Designing an antibody Fv against a heavy metal-binding domain-containing protein

The target is a heavy metal-binding domain-containing protein from Enterococcus.

Target sequence: MRRFDDKYDEGKEAARRMKEIILSTGNINRSYVVRDVIYVAEKFTVDLFDAEVNVDEAMDAAKVHLQEKAARYGADAVINCHFDHEHHTENGQTHSQIFAYGTVVQFIQSTIGG

Starting heavy chain (HC) and light chain (LC), each numbered sequentially: VH: DVQLQESGPGLVKPSQSLSLTCTVTGYSITSGYKRNWIRQFPGNKLEWMGYILGKRLTQYNPSLKSRISITRDTSKNQFFLQLNSVTTEDTATYYCAITLIDFHYWGQGTLVTVSA VL: DIVLTQSPTIMSVSPGEKVTLTCSASSSDDFAYLYWYQQKPGSSPKVWIYSASKLASGVPARFSGSGSGTSYSLTISSMEAEDAASYFCLQYDFQLWTFGGGTKLELK

Structure prediction before any mutation:
Amino acid sequence: MRRFDDKYDEGKEAARRMKEIILSTGNINRSYVVRDVIYVAEKFTVDLFDAEVNVDEAMDAAKVHLQEKAARYGADAVINCHFDHEHHTENGQTHSQIFAYGTVVQFIQSTIGG
Amino acid sequence: DVQLQESGPGLVKPSQSLSLTCTVTGYSITSGYKRNWIRQFPGNKLEWMGYILGKRLTQYNPSLKSRISITRDTSKNQFFLQLNSVTTEDTATYYCAITLIDFHYWGQGTLVTVSA
Amino acid sequence: DIVLTQSPTIMSVSPGEKVTLTCSASSSDDFAYLYWYQQKPGSSPKVWIYSASKLASGVPARFSGSGSGTSYSLTISSMEAEDAASYFCLQYDFQLWTFGGGTKLELK
Repeated sequence: MRRFDDKYDEGKEAARRMKEIILSTGNINRSYVVRDVIYVAEKFTVDLFDAEVNVDEAMDAAKVHLQEKAARYGADAVINCHFDHEHHTENGQTHSQIFAYGTVVQFIQSTIGG
Repeated sequence: DVQLQESGPGLVKPSQSLSLTCTVTGYSITSGYKRNWIRQFPGNKLEWMGYILGKRLTQYNPSLKSRISITRDTSKNQFFLQLNSVTTEDTATYYCAITLIDFHYWGQGTLVTVSA
Repeated sequence: DIVLTQSPTIMSVSPGEKVTLTCSASSSDDFAYLYWYQQKPGSSPKVWIYSASKLASGVPARFSGSGSGTSYSLTISSMEAEDAASYFCLQYDFQLWTFGGGTKLELK
């Protein structure tokens, strides 16, 4: 007997939860428990500062990557996010990287004016 | 309801170019998601070919060198594969896929045969 | 370039037997992601195990993954008929995706 929608339901639910995850470069005014510290990297073989490159797209990749990882924890937010970049040239080829990290949290009901 | 569908010629002659289209429905192609091409050879070996991120940020499997180009058309919610100078060794089932870090959304695949 | 070697290429297993599939990387990358994908005939691959050891949603508890560095394994504690499929390891090093050659798991 085949289960209907198992694969589809899992992917749809993961995408939905990812869209709801809050990213903050600071704290958040909610009670929470900490689940983990997570990090991501996105690497490119282009110079992110070339005029023809849209760096916002590269930054968006890092942000969405944080949300995807956080969704696997059942997270509500990633707080204290930091974003950094590096570049180097090797054999005439430019390599660029964006690193991002933050603290994965789940909200809880506050007993102190929450 | 994310769905991907590959389309294009099923037969290509050696030395010509292979061109495929992936059409996405139920999901808006936005920045942040990688649009990939993956192929599966006779004998079941899988090869990641490359992705496009956003408008122009591409990464390609080094095994394909400069033969590969991946592009997109946001207005039609489509992205494209071009593989130049094909040989019979490029005969495979070609999949498009959308992912952040794993390949969760896949098309059905389309067989492309390279033959004289 | 990383090469992922899976052995054996084909494995036939009786129902109820323990299965161990291996994936060896040509070099170590402690920060890379390692996945296992399952593919049944006529279907596209689907993620089965991520982060080397974590089961994707809906994967039966009889599956497990382990390993680090250059050596990884997927284990089925007791083979079921529905587990007959091809299994691929996949590595992501934050830039490139590399598939292993695959192991076809058959029911004896």

All structures and binding effects here are computed estimates, untested by experiment.

The first mutant, HC L100V + LC Y92L, is predicted to outbind the starting design. In CDR-H3, HC Leu100 has no consistent contact, whereas the shorter, branched valine rests against Ala15 in a target helix. In CDR-L3, LC Tyr92 only grazes target Glu42, and leucine makes no lasting contact. Valine may fit the helix more snugly, but neither replacement can be credited alone. This mutant becomes the working design.

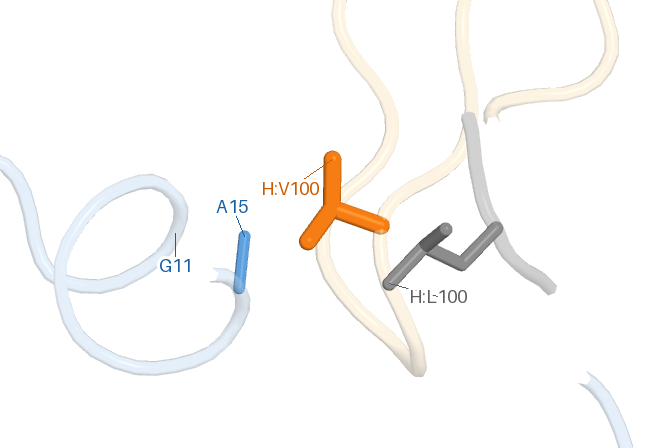
HC L100V near target Gly11 and Ala15, with the old binder overlaid on the new pose, the old side chain gray, the new one orange and target residues blue. Throughout, dashed lines are the polar contacts of just the one model drawn; the description keeps to bonds found in a majority of the models.

What HC G26V + LC Y33R does is sharply reduce predicted binding. In CDR-H1, the HC Gly26 backbone hydrogen-bonds to target Lys12, while LC Tyr33 in CDR-L1 hydrogen-bonds to target His65 and lies against Arg72. The mutant cannot be placed reliably, so its contacts are unknown. Valine could strain the backbone, or arginine could be repelled by target Lys69 and Arg72. Both replacements are dropped.

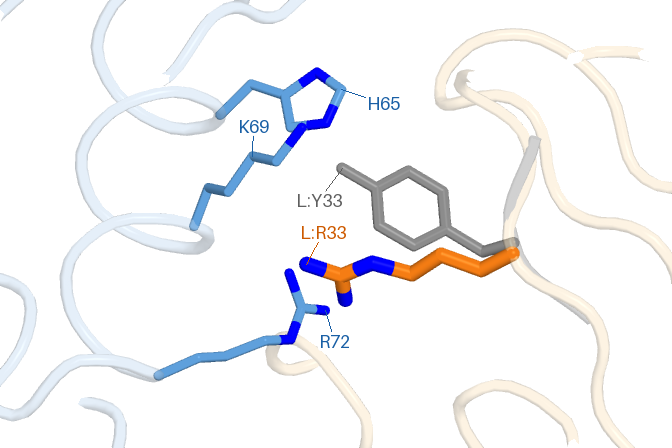
LC Y33R overlaid on the earlier design's pose, near target His65, Lys69 and Arg72.

With HC V100L + LC F31P in place, the binder plausibly binds about as well as the working design, in the prediction. The restored leucine meets target Gly11 and Lys12 instead of Ala15. In CDR-L1, proline gives up the packing of LC Phe31 against target Tyr39, Val40, Ala41 and Phe99. New contacts, including a backbone hydrogen bond from LC Ala32 to target Arg72, may compensate. Neither replacement is kept.

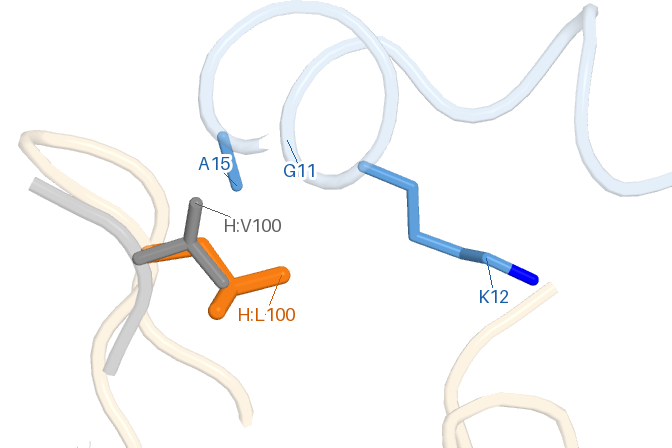
HC V100L beside target Gly11, Lys12 and Ala15.

HC L53F likely makes a better binder than the working design, as modeled. In CDR-H2, leucine touches Ala61 on another target helix, and phenylalanine covers both Ala61 and Asp60. Alanine's small side chain leaves room for a flat ring, so broader coverage is a reasonable explanation. The HC Ile101 backbone also gains a hydrogen bond to target Glu68. The replacement joins the working design.

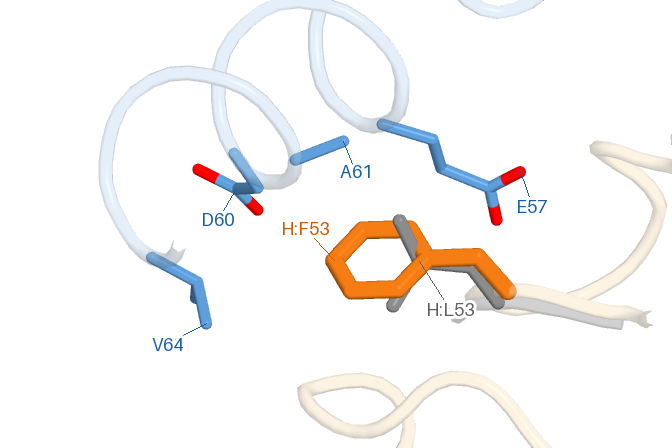
HC L53F among target Glu57, Asp60, Ala61 and Val64.

Following HC F53N, the complex is predicted to be far less stable. Asparagine merely brushes target Glu57 and Ala61, and the backbone hydrogen bonds from HC Lys55, Arg56 and Leu57 to target Glu57 disappear. Taken with leucine, this suggests that a bulky nonpolar side chain here both covers the helix and steadies the loop. Phenylalanine stays.

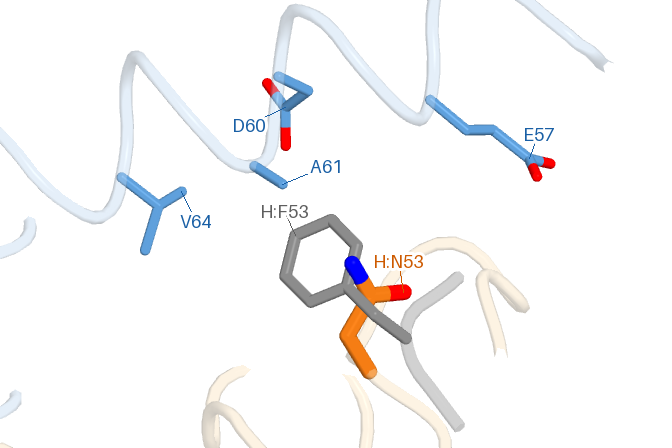
HC F53N with target Glu57, Asp60, Ala61 and Val64.

The binder with HC Y105F is predicted to underperform the working design by a wide margin. This CDR-H3 tyrosine only skims target Gly11 and Lys12. Phenylalanine lies against Gly11, while HC Tyr27 loses its hold on target Lys12. These shifts hardly explain so large an effect. The missing hydroxyl may matter, since HC Tyr105 hydrogen-bonds to the target Gly11 backbone in some related models. Tyrosine is retained.

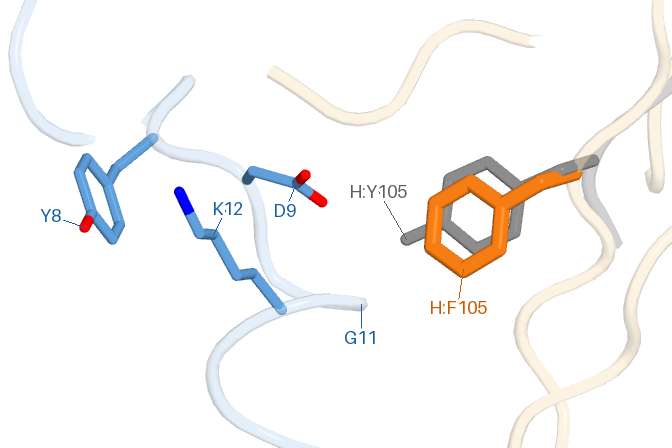
HC Y105F near target Tyr8, Asp9, Gly11 and Lys12.

What HC Y105V does is lower predicted binding. Valine makes no persistent contact where tyrosine lightly touches the target. HC Val100 also comes away from target Ala15, and HC Ile101 from Met18, although the light chain gains hydrogen bonds. Both replacements of HC Tyr105 lack its hydroxyl, which fits a role for that group, but the contacts do not show why valine costs less. The working design is unchanged.

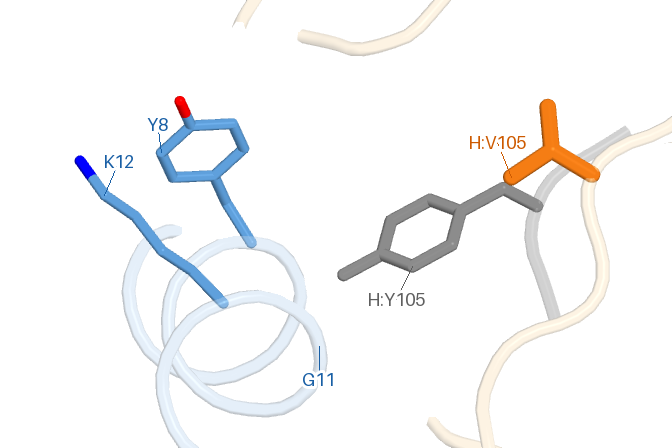
HC Y105V near target Tyr8, Gly11 and Lys12.

With HC F103Y in place, the binder plausibly holds the target better, according to the prediction. Either ring at this CDR-H3 position lies across target Glu10, Gly11 and Ala14, where glycine lets it approach the helix closely. The new hydrogen bond is elsewhere, from HC Tyr105 to the target Gly11 backbone. The added hydroxyl may suit the polar surroundings and help settle the loop. This replacement is carried forward.

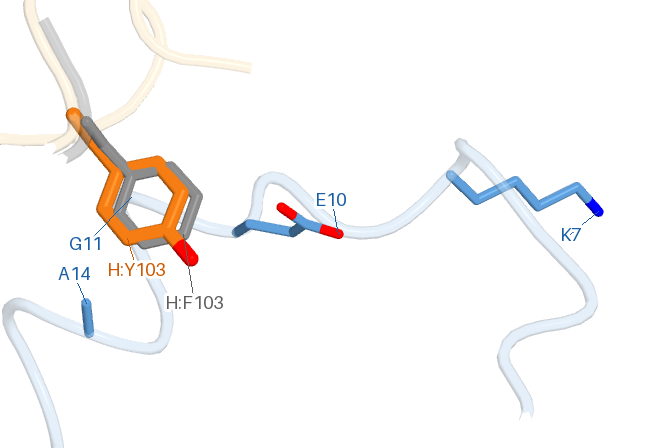
HC F103Y beside target Lys7, Glu10, Gly11 and Ala14.

LC F94N is likely on par with the working design in computed binding. In CDR-L3, phenylalanine sits against target Glu42 and His65. Asparagine leaves Glu42 but still touches His65 and adds a hydrogen bond to it. Polar bonding seems to make up for the lost ring in this polar patch. The replacement is not adopted.

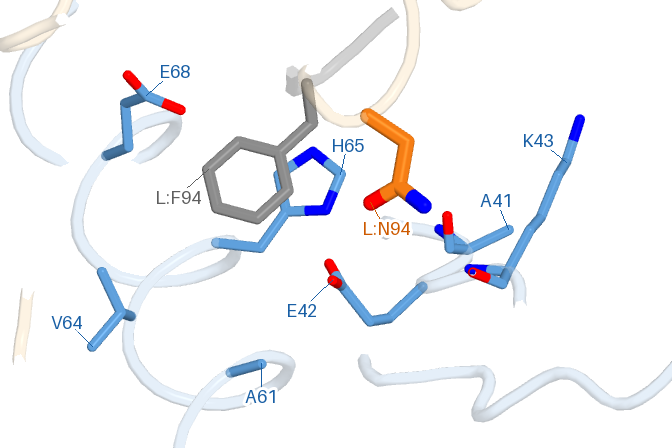
LC F94N with target Glu42, Lys43, His65 and their neighbors.

Following LC A32L, the modeled complex is less stable. This CDR-L1 alanine has no regular contact, and with leucine the backbone hydrogen-bonds to target Arg72. Meanwhile, HC Tyr33 loses target Lys19, and HC Tyr105 loses both its packing and its hydrogen bond at Gly11. The extra bulk may shift the binder, buying a local bond at the heavy chain's expense. Alanine stays.

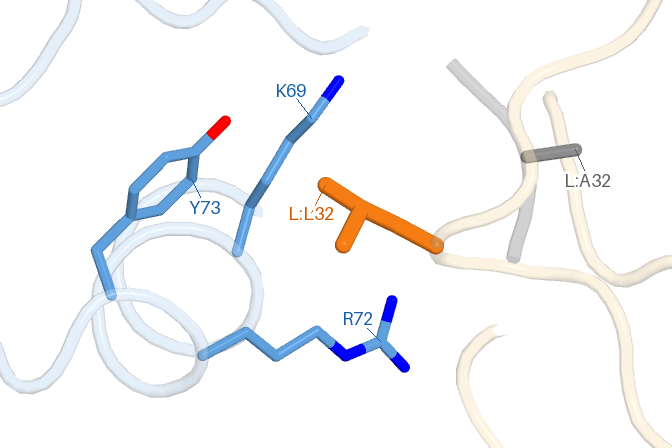
LC A32L near target Lys69, Arg72 and Tyr73, with the old binder overlaid on the new pose.

The binder with HC Q59S is predicted to match the working design. From CDR-H2, glutamine reaches the end of a target strand, lying on Phe44 and hydrogen-bonding to Thr45 and the Lys43 backbone. The shorter serine scarcely reaches them. A new backbone hydrogen bond between LC Phe94 and target Lys43, with packing of HC Leu57 on target Ala58, may offset the loss. Glutamine is kept.

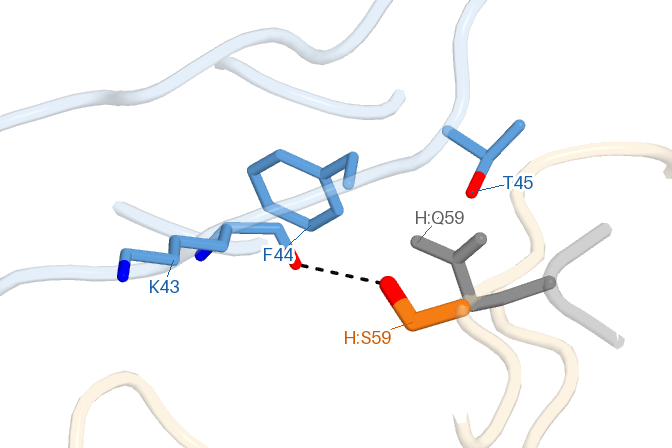
HC Q59S beside target Lys43, Phe44 and Thr45.

What HC T58V + LC F94N does is weaken predicted binding. HC Thr58 in CDR-H2 has no stable contact, while valine pairs its backbone with that of target Thr45. HC Arg56 gains a salt bridge to target Glu52, but it and HC Leu57 lose their backbone bonds to Glu57. LC Asn94 touches target His65 without hydrogen-bonding to it. Since LC F94N alone is roughly neutral, suspicion falls on the valine or the combination, perhaps through a displaced CDR-H2. Neither is kept.

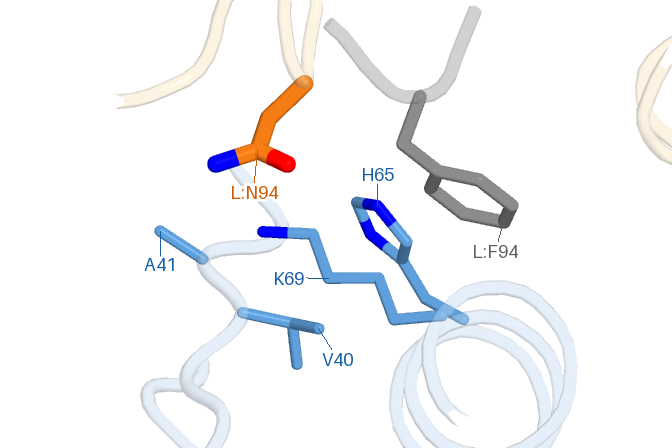
LC F94N in the double mutant near target Val40, Ala41, His65 and Lys69, with the old binder overlaid on the new pose.

With HC G32V + HC I101L in place, the binder is expected to bind much worse. In CDR-H1, valine presses against target Lys19 and Val64, which glycine just grazes. In CDR-H3, leucine keeps isoleucine's packing on target Met18, Glu68 and Arg72 and adds Ala71, but loses the backbone hydrogen bond to Glu68. HC Tyr33 also loses target Lys19. Crowding between the helices is plausible, though either replacement could be responsible. Both are discarded.

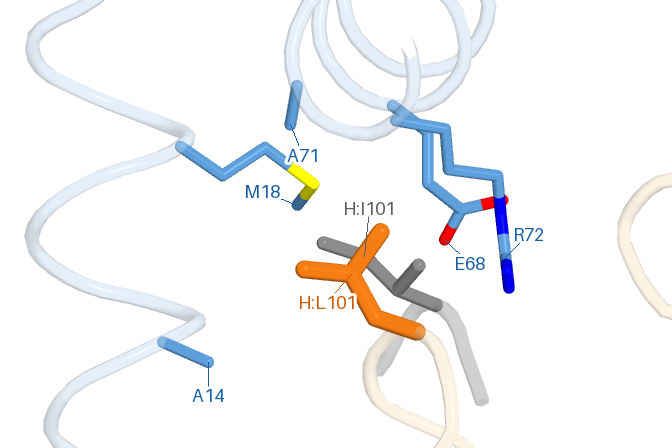
HC I101L among target Ala14, Met18, Glu68, Ala71 and Arg72.

LC F94R is likely level with the working design in predicted affinity. Arginine leaves target His65 to lie along Ala41, Glu42 and Lys43, bonding backbone to backbone with Lys43 and also hydrogen-bonding to target Gln97. However, its positive charge sits near Lys43, and LC Tyr35 loses its bond to target Arg72. As with asparagine, gains and losses appear to cancel, so phenylalanine remains.

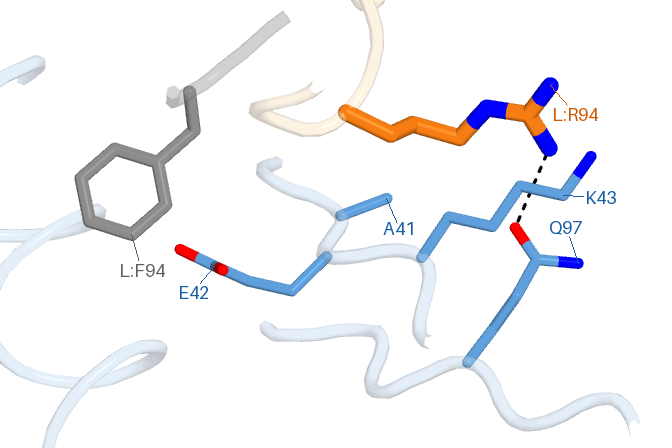
LC F94R near target Ala41, Glu42, Lys43 and Gln97, with the old binder overlaid on the new pose.

Following HC Y27W, the complex is predicted to be about equally stable. In CDR-H1, tyrosine rests on target Lys12, and the larger tryptophan extends to Ala15 too. At the nearby chain terminus, HC Val2 loses its backbone hydrogen bond to target Asp9, while HC Asp1 escapes that residue's like charge. These effects may balance, and the working design keeps tyrosine.

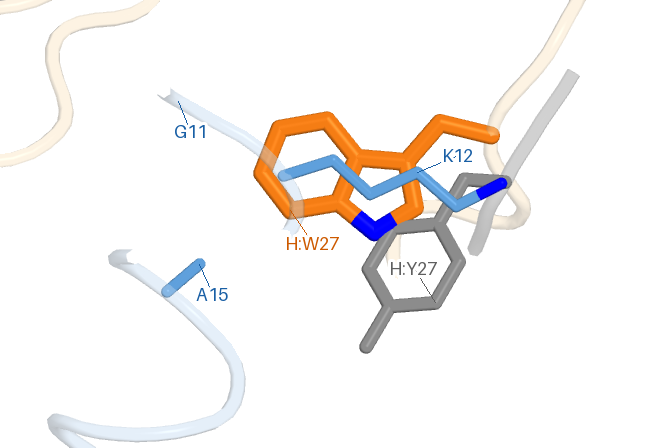
HC Y27W beside target Gly11, Lys12 and Ala15.

The binder with LC D93K roughly matches the working design in predicted binding. Neither aspartate nor lysine at this CDR-L3 position makes sustained contact with the target, which probably explains why reversing the charge matters so little. Elsewhere, HC Lys65 gains a hydrogen bond to target Gln93, and HC Tyr105 loses its bond to the target Lys12 backbone. The replacement is left out.

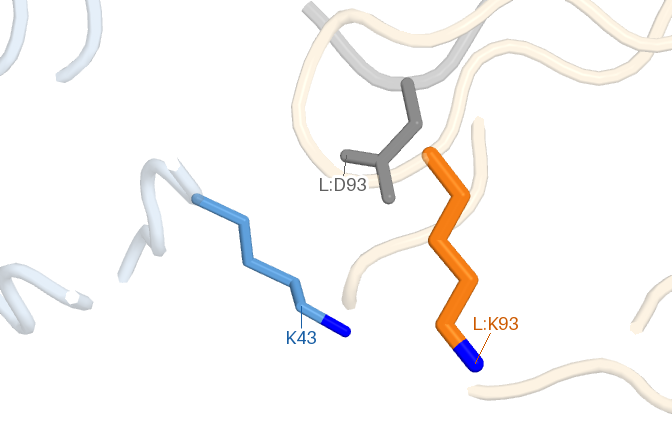
LC D93K with target Lys43.

The best design overall carries HC L53F + HC L100V + HC F103Y + LC Y92L. It is predicted to bind far better than the start, with moderate confidence in the modeled interface.

Final sequence: VH: DVQLQESGPGLVKPSQSLSLTCTVTGYSITSGYKRNWIRQFPGNKLEWMGYIFGKRLTQYNPSLKSRISITRDTSKNQFFLQLNSVTTEDTATYYCAITVIDYHYWGQGTLVTVSA VL: DIVLTQSPTIMSVSPGEKVTLTCSASSSDDFAYLYWYQQKPGSSPKVWIYSASKLASGVPARFSGSGSGTSYSLTISSMEAEDAASYFCLQLDFQLWTFGGGTKLELK

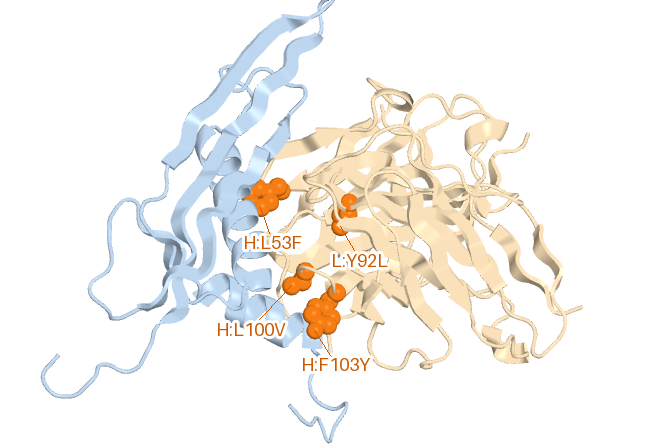
The whole final complex, with the target pale blue, the binder pale orange and side chains that differ from the start as orange spheres.

For this target, the predictions favor rings over the small residues of its helices: phenylalanine at HC 53 against target Asp60, Ala61 and Val64, and tyrosine at HC 103 against Glu10, Gly11 and Ala14. They also favor tyrosine at HC 105, which in the final model hydrogen-bonds to target Asp9 and the backbone of Gly11 and Lys12. Nonpolar HC Val100 and Ile101 cover target Ala15 and Met18, though neither is tested alone.

Polar contacts complete the modeled interface. The CDR-H2 backbone grips target Glu57, and salt bridges, never probed by replacement, join HC Lys34 to target Glu42 and HC Asp102 to target Arg72. HC 27, HC 59, LC 93 and LC 94 tolerate the single replacements tried, without clear gain.

The predictions argue against a small polar residue at HC 53, losing the tyrosine at HC 105, and added bulk at LC 32. They also disfavor HC G26V + LC Y33R, HC G32V + HC I101L and HC T58V + LC F94N, at least as pairs. Above all, they favor new contacts that leave the existing heavy-chain grip on both helices intact.